Biochemist: Which surface does this minibinder cover on its target, a DUF3168 domain-containing protein from Mesorhizobium?

Target: MAAPERELVGVATAFLRSCAPLTALVGTSIFFRPQPTLTPPYVSVDDAYTTRVDAQCISGVLVTLNVHVWTDDSHPLPNGGGALQDARAIAFEVSNALHHAALTLPTSTLVTIAHKGTRVFYDTDGTTGHGVVSFEAIVNF

Starting binder: RSLEEMLEIFEQNLRLLIRMAERDEEQYYRYAREDPDYYQGRNEEERFRDIIEQAPRILEYSLEQLN

Computed backbone of the complex, before any changes:
């Protein structure tokens, strides 16, 4: 049985790794589920989850996908302005890459994916930047 | 698939698109108003534009799935 949210995560992660404006900032540091020890800057694609919709939707689901951006003041981007500004720059490229992206899923169909919004803030240590780039998708199966 | 099934899939996907726009409104007001320095998001006009521009795409995608 297909797991459309899992298909979306896999394809979206691979797609982000192919997006030149994003990889110019973070290189190959775009991962699904973070490794135990990572050095910022990097992008971490979270597990996607489905939101049940009313009974009128029997062959489609809304899928929420969050992509996390991690930066810190010790590893600035080449022309960076600190962890927060760097996180904003990386998050912008993530949003641009996935908003309305035409992705081919293995067994499901991505009808549309749209950027919902982005939050960027310092983590509690005051030196680590954190971006949460949120998307919602319609997937038919 | 029958024409009736195609129209149901199209209607379903349009309802999901409207639902997406409705869910975005709460996030926009919460974060843009309370934390403007930390929020980067689509404004209300951009979200309405998405709805208008996506309806033909949703029809096209729905028809492609029926093949």
């Amino acid at each position: 049985m297909a797991a459309p949210e899992r298909e979306l995560v896999g394809v979206a992660t691979a797609f982000l790794r192919s997006c030149a404006p994003l990889t110019a900032l973070v290189g190959t540091s775009i991962f699904f589920r973070p490794q135990p020890t990572l050095t910022p800057p990097y992008v971490s694609v979270d597990d996607a989850y489905t939101t049940r919709v009313d009974a009128q939707c029997i062959s489609g689901v809304l899928v929420t996908l969050n992509v996390h951006v991690w930066t810190d003041d010790s590893h600035p981007l080449p022309n960076g302005g600190g962890a927060l500004q760097d996180a904003r720059a990386i998050a912008f490229e993530v949003s641009n890459a996935l908003h309305h992206a035409a992705l081919t899923l293995p067994t499901s169909t991505l009808v549309t994916i749209a950027h919902k919004g982005t939050r960027v803030f310092y983590d509690t240590d005051g030196t680590t930047g954190h971006g949460v780039v949120s998307f919602e998708a319609i997937v038919n199966f | 698939r029958s024409l009736e099934e195609m129209l149901e899939i199209f209607e379903q996907n349009l309802r999901l698109l409207i639902r997406m726009a409705e869910r975005d409104e709460e996030q926009y007001y919460r974060y843009a108003r309370e934390d403007p320095d930390y929020y980067q998001g689509r404004n209300e006009e951009e979200r309405f534009r998405d709805i208008i521009e996506q309806a033909p795409r949703i029809l096209e995608y729905s028809l492609e799935q029926l093949n």

Structural biologist: Mostly strands and neighbouring loops, which meet the binder's two helices and connecting loop. All structures and binding changes here are computed predictions, not measurements. Replaced residues are the binder's; those they touch are the target's.

Biochemist: The first trial takes Leu16 to Met. In helix 1, the leucine packs against Cys57, Gly60, Leu62 and Ile138.

Structural biologist: Predicted binding is essentially unchanged, so the starting design remains the baseline. The variant's placement is too uncertain to interpret.

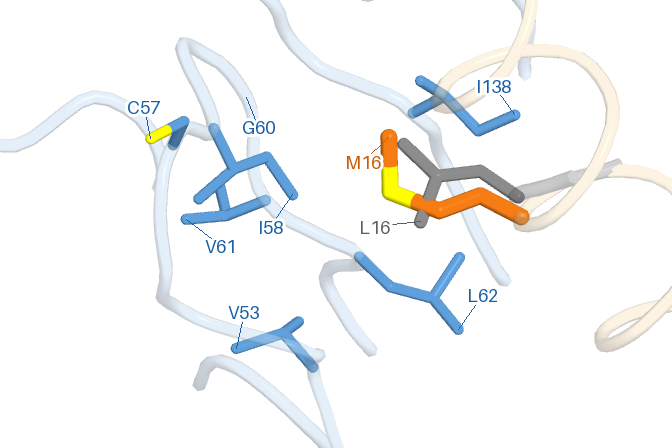
Leu16 to Met near target Leu62 and Ile138, with the old side chain gray, the new orange and target residues blue. Each close-up shows one of several predicted models, with close polar atoms joined by dashes; a bond that most other predictions lack is treated as absent in the text.

Biochemist: And Leu16 to Arg, with Gln65 to His? That helix 2 glutamine has no stable contact.

Structural biologist: The pair comes out behind in the prediction, without a reliable pose. A charge may suit this nonpolar patch poorly.

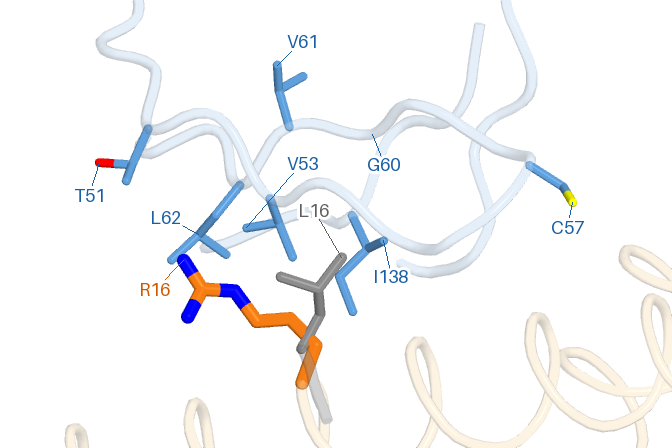
Leu16 to Arg near target Val53, Leu62 and Ile138.

Biochemist: What about Glu53 to Tyr and Gln54 to Met, in helix 2? The glutamate has no regular partner; the glutamine hydrogen-bonds to His100 and Thr112.

Structural biologist: A predicted gain, and the new baseline. Tyr53 lies against His100, and Met54 against Thr112 and Ala114. The added nonpolar packing may outweigh the lost hydrogen bonds.

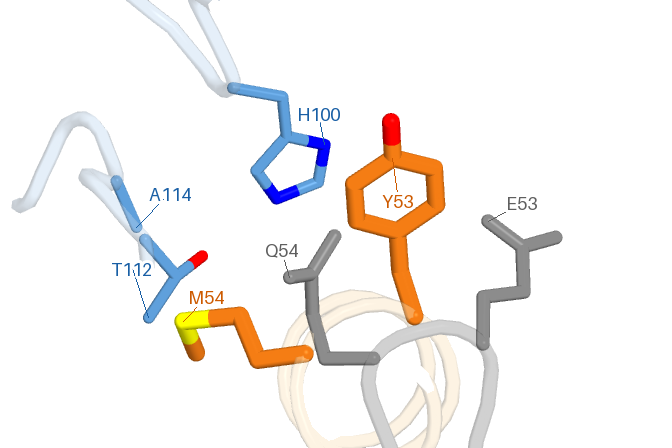
Glu53 to Tyr and Gln54 to Met with target His100, Thr112 and Ala114.

Biochemist: Gln12 to Arg, with Arg19 to Tyr? In helix 1, the glutamine hydrogen-bonds to Ser59 and the backbone from Ile58 to Gly60; the arginine rests on Val53 and Leu62.

Structural biologist: This variant is less likely to bind, by the model. Tyr19 keeps the packing, but Arg12 only grazes the target, so the missing hydrogen bonds are the likelier cause.

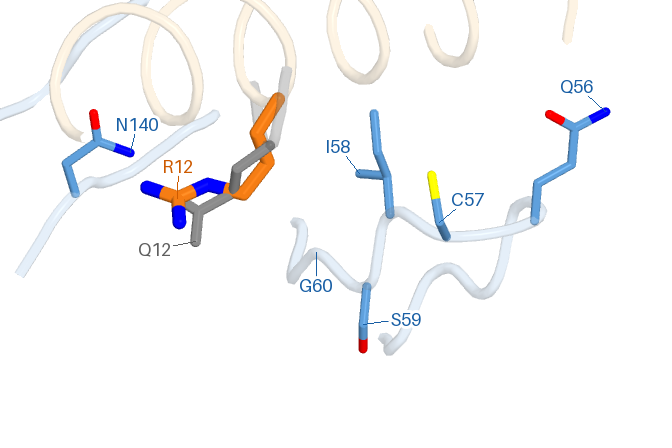
Gln12 to Arg near target Ile58, Ser59 and Gly60.

Biochemist: Suppose Arg19 to Tyr accompanies Leu16 to Ile and Glu64 to Ser? Leu16 now touches Val53, Gly60, Val61 and Ile138; Glu64, in helix 2, has no steady partner.

Structural biologist: Together they are expected to enhance affinity, and all enter the baseline. Ile16 adds Cys57 and Leu62, Tyr19 covers Val53 and Leu62, and Ser64 stays free. The hydrophobic patch seems better filled.

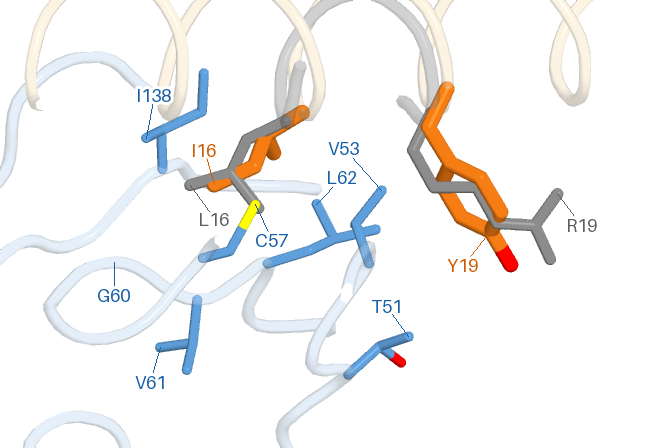
Leu16 to Ile and Arg19 to Tyr over target Val53, Leu62 and Ile138.

Biochemist: How about Leu17 to Lys and Met54 to Trp? The leucine brushes Ile138; the methionine sits on Thr112 and Ala114.

Structural biologist: A large predicted loss. Lys17 meets Ile138, Trp54 trades Ala114 for His100, and the binder's Gln12 loses its bonds to Ser59. Bulk or charge may be shifting the helices.

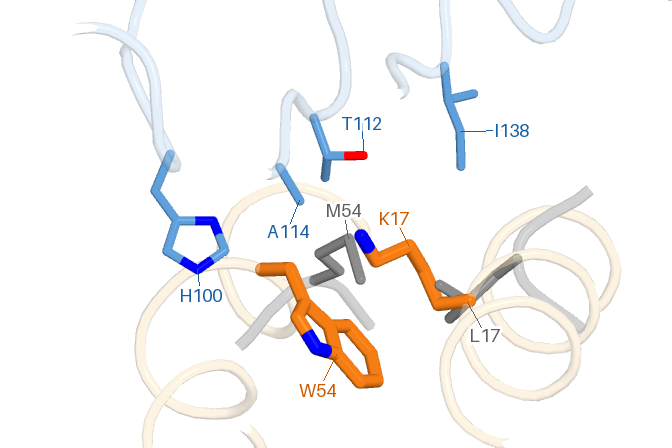
Leu17 to Lys and Met54 to Trp near target His100, Thr112 and Ile138.

Biochemist: Arg23 to Tyr and Asp50 to Tyr? The arginine, in helix 1, forms a salt bridge with Glu136; the aspartate, in helix 2, hydrogen-bonds to His99 and His100.

Structural biologist: They are predicted to diminish binding sharply. No dependable pose emerges, though losing either polar pairing could matter.

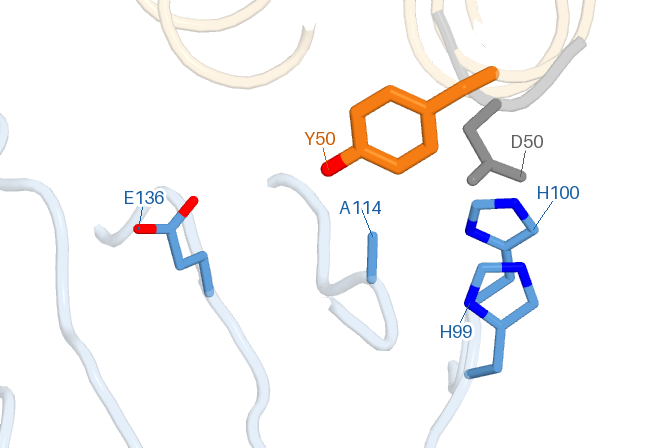
Asp50 to Tyr, overlaid on the earlier pose, near target His99 and His100.

Biochemist: In the loop, Tyr39 lies against Gly117. What does Tyr39 to Glu do?

Structural biologist: It comes out behind in the prediction, despite a salt bridge to Arg88 and a backbone bond to Thr118. Perhaps these cannot repay the ring's lost packing.

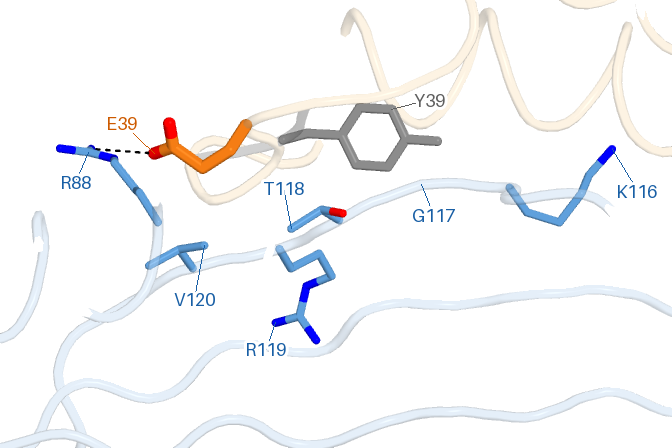
Tyr39 to Glu near target Arg88, Gly117 and Thr118.

Biochemist: Also in the loop, Tyr38 to Val and Arg42 to Lys? The tyrosine pairs backbones with Val120 and touches Phe121; the arginine leans on His99.

Structural biologist: The pair is predicted to boost binding and joins the baseline. Val38 keeps those contacts and adds Arg119; Lys42 hydrogen-bonds to the His115 backbone. Valine's preference for strands may help, but either replacement could be responsible.

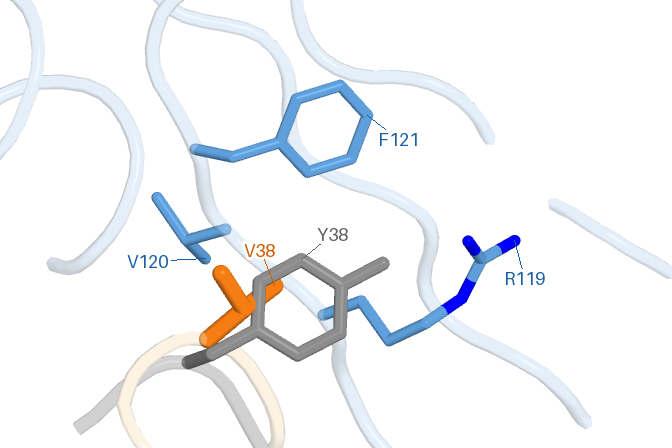
Tyr38 to Val beside target Arg119, Val120 and Phe121.

Biochemist: And Arg57 to Asn? That helix 2 arginine skims Val111 and Thr112.

Structural biologist: It is expected to reduce affinity. Asn57 hydrogen-bonds to Thr112, while the binder's Gln12 loses a bond to Asn140. The contacts offer no clear explanation.

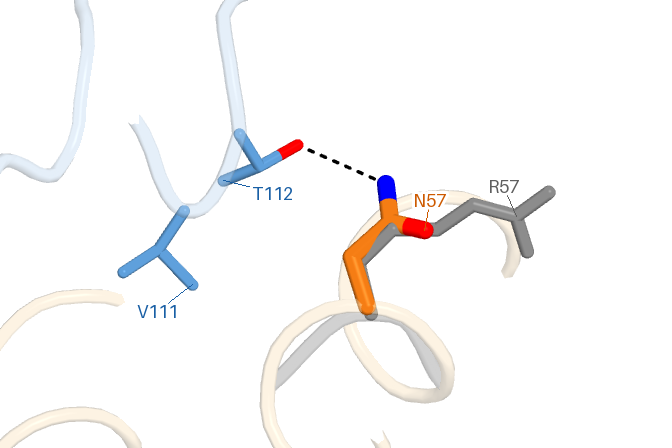
Arg57 to Asn near target Val111 and Thr112.

Biochemist: What if Arg57 to Asn comes with Gln12 to Arg and Val38 to Tyr? Gln12 bonds to Asn140 and the Ser59 region, Val38 to the Val120 backbone.

Structural biologist: Again a predicted loss. Tyr38 keeps the backbone pairing, while Arg12 forfeits the hydrogen bonds. That probably hurts, although Asn57 alone also falls behind.

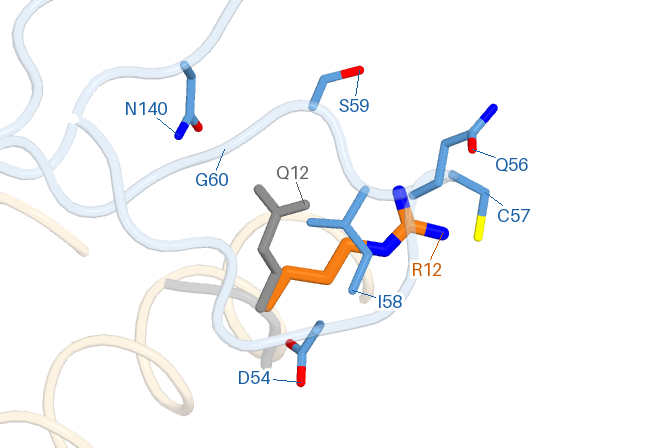
Gln12 to Arg near target Cys57, Ser59 and Asn140.

Biochemist: Tyr19 to Asn, Arg23 to Leu and Gln40 to Met? The tyrosine covers Thr51, Val53 and Leu62, the arginine now just grazes Glu136, and the loop glutamine pairs backbones with Thr118.

Structural biologist: That design is far less likely to bind, by the model, and its pose is uncertain. Small, polar asparagine may leave the hydrophobic patch uncovered.

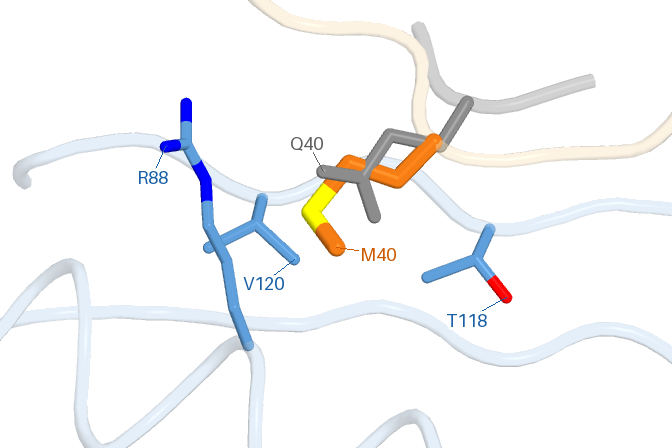
Gln40 to Met near target Arg88, Thr118 and Val120.

Biochemist: Pro56, in helix 2, has no lasting target contact. How does Pro56 to Glu fare?

Structural biologist: It comes out ahead in the prediction and becomes the baseline. Glu56 has no partner either, but removing proline plausibly steadies the helix, and the binder's Arg57 now settles on Thr112.

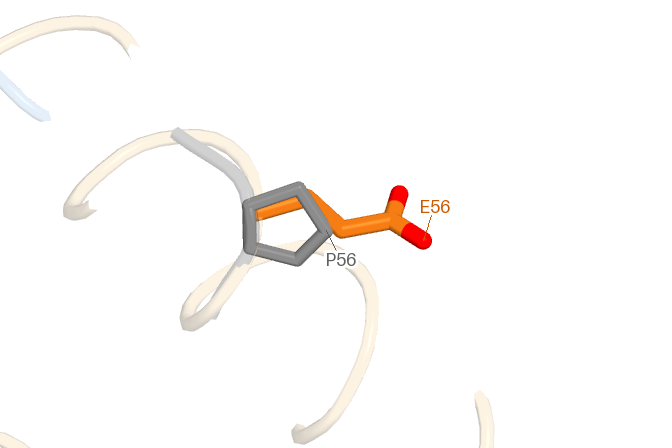
Pro56 to Glu, with no target residue close enough to draw.

Biochemist: Tyr28 to Leu and Tyr61 to Thr? In helix 1, Tyr28 touches Lys116 and Ser134 and hydrogen-bonds to Glu136; in helix 2, Tyr61 covers Thr109, Val111 and Asn140.

Structural biologist: Expected affinity drops steeply. Leu28 loses touch, and Thr61 retains only Val111. Both probably lack tyrosine's reach.

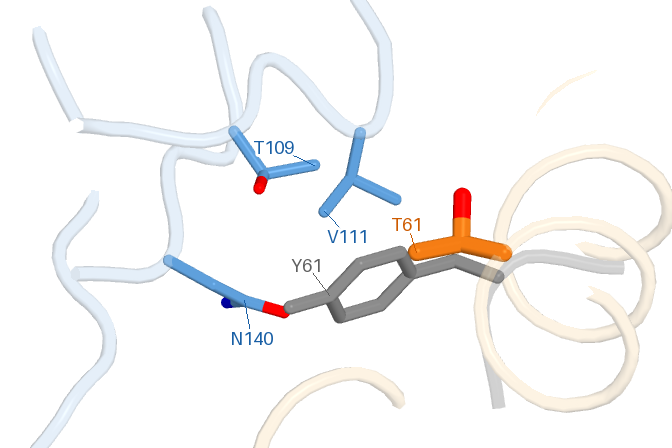
Tyr61 to Thr near target Thr109, Val111 and Asn140.

Biochemist: What about Tyr28 to Asn, Val38 to Trp and Tyr53 to Leu? Val38 pairs with Val120, and Tyr53 rests on His100.

Structural biologist: These come out far behind in the prediction. Leu53 keeps His100, but Asn28 holds nothing, and Trp38 moves to Gly117 and Arg119, losing the backbone pairing. Either loss could contribute.

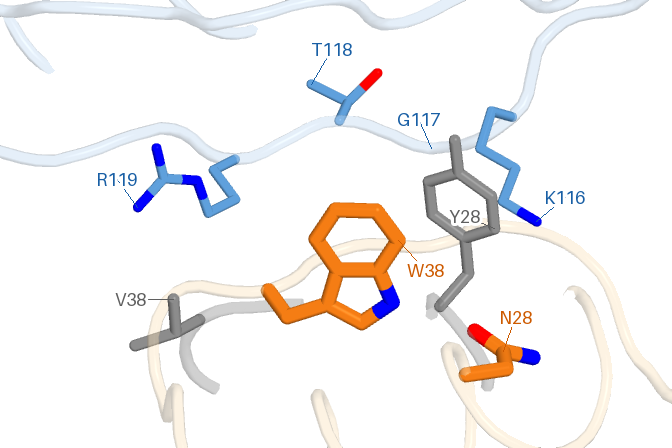
Val38 to Trp and Tyr28 to Asn near target Lys116, Gly117 and Arg119, with the old binder overlaid on the new pose.

Biochemist: And Tyr28 to Gln, Tyr53 to Phe and Tyr61 to Trp, at the Glu136, His100 and Val111 contacts respectively?

Structural biologist: A heavy predicted loss. Gln28 bonds only to the Lys116 backbone, Phe53 keeps His100, and Trp61 holds just Thr109. Tyr28 looks important, though it is never replaced alone.

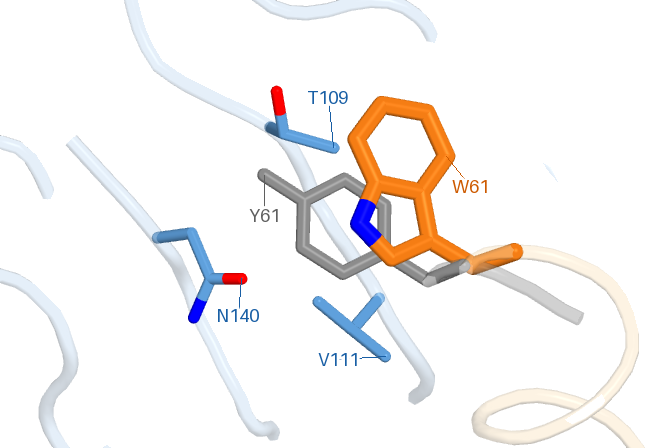
Tyr61 to Trp near target Thr109, Val111 and Asn140.

Biochemist: Asp37 to Phe, with Arg57 to Glu? The loop aspartate's backbone bonds to Arg88; Arg57 lies on Thr112.

Structural biologist: They are predicted to diminish binding. Glu57 hydrogen-bonds to Thr112, but Phe37 scarcely meets Arg88, and the binder's Tyr28 loses its bond to Glu136. Those lost bonds may explain it.

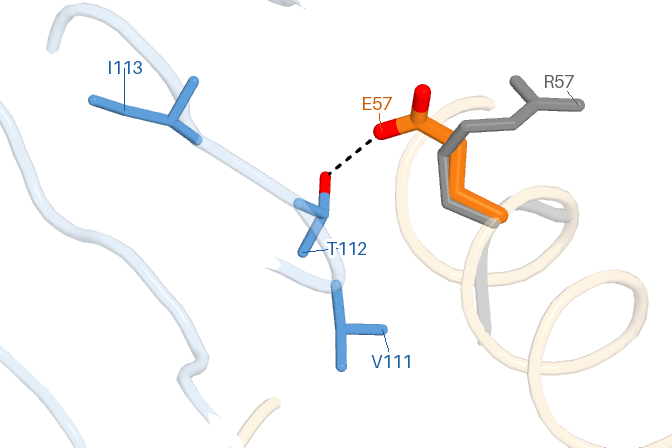
Arg57 to Glu near target Val111 and Thr112.

Biochemist: Ile16 to Val and Met20 to Phe? Both touch Leu62 and Ile138; the isoleucine also reaches Val53, Gly60 and Val61, the methionine Glu136.

Structural biologist: Binding becomes much less likely, by the model. Val16 loses Gly60 and Val61, and Phe20 loses Ile138, suggesting a patch sensitive to shape.

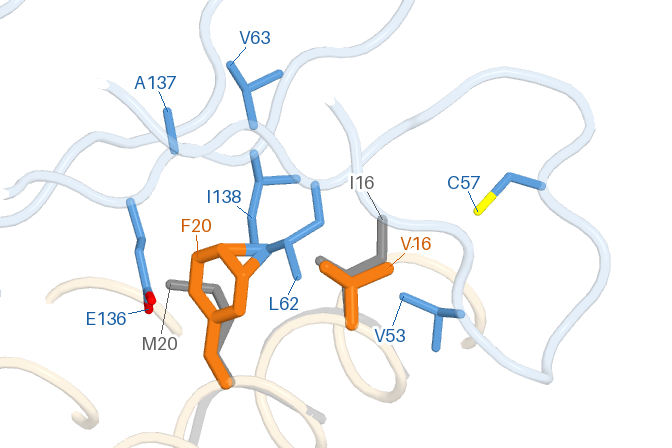
Ile16 to Val and Met20 to Phe near target Leu62, Glu136 and Ile138.

Biochemist: And Ile16 to Leu alone, on that same patch?

Structural biologist: It is expected to reduce affinity greatly. Leu16 retains only Ile138. The residues are isomers, so isoleucine's branching near the backbone probably gives the closer fit.

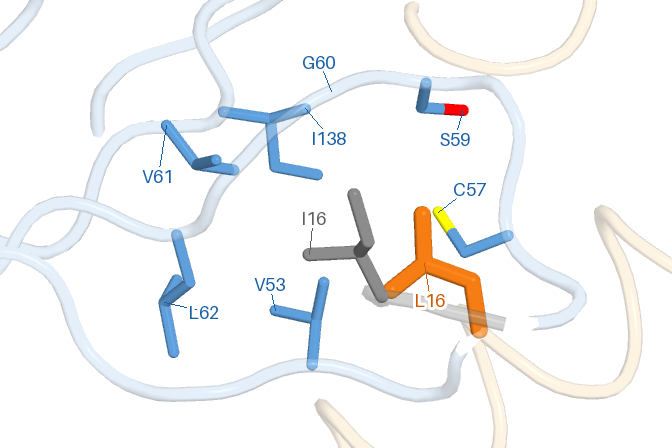
Ile16 to Leu near target Val53, Leu62 and Ile138.

Biochemist: Which design is best overall?

Structural biologist: The baseline that gains Glu56, which is far ahead of the start in the prediction and has a confidently modelled interface: RSLEEMLEIFEQNLRILIYMAERDEEQYYRYAREDPDVYQGKNEEERFRDIIYMAERILEYSLSQLN

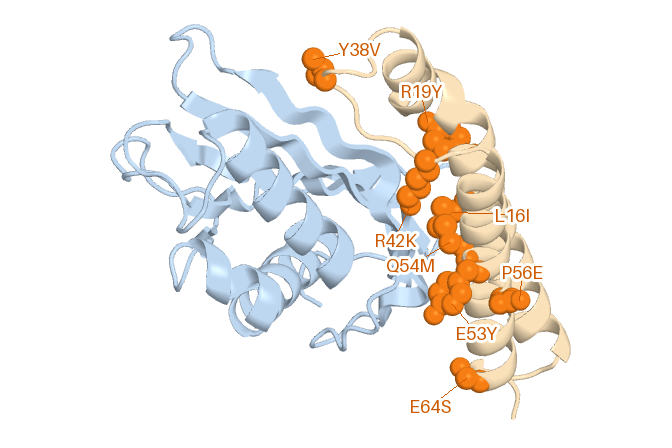
The final complex, target pale blue and binder pale orange, with side chains that differ from the start as orange spheres.

Biochemist: So what does this target want from a binder?

Structural biologist: The predictions favor close nonpolar packing around the target's Val53, Leu62 and Ile138, from the binder's Ile16, Tyr19 and Met20, with binder Gln12 hydrogen-bonding around target Ser59. They favor a binder loop pairing with the target's backbone through Val38 and Gln40, with Tyr39 and Lys42 alongside. Binder Asp50, Tyr53 and Met54 suit the target's His100 and Thr112 region, and tyrosines at binder positions 28 and 61 reach target Glu136 and Val111.

On the binder, they argue against proline at 56, leucine at 16, glutamate at 39 and asparagine at 57. Less certainly, since these come with other replacements, they disfavor arginine at 12 or 16, tryptophan at 38 or 54, and giving up Tyr28 or Tyr61.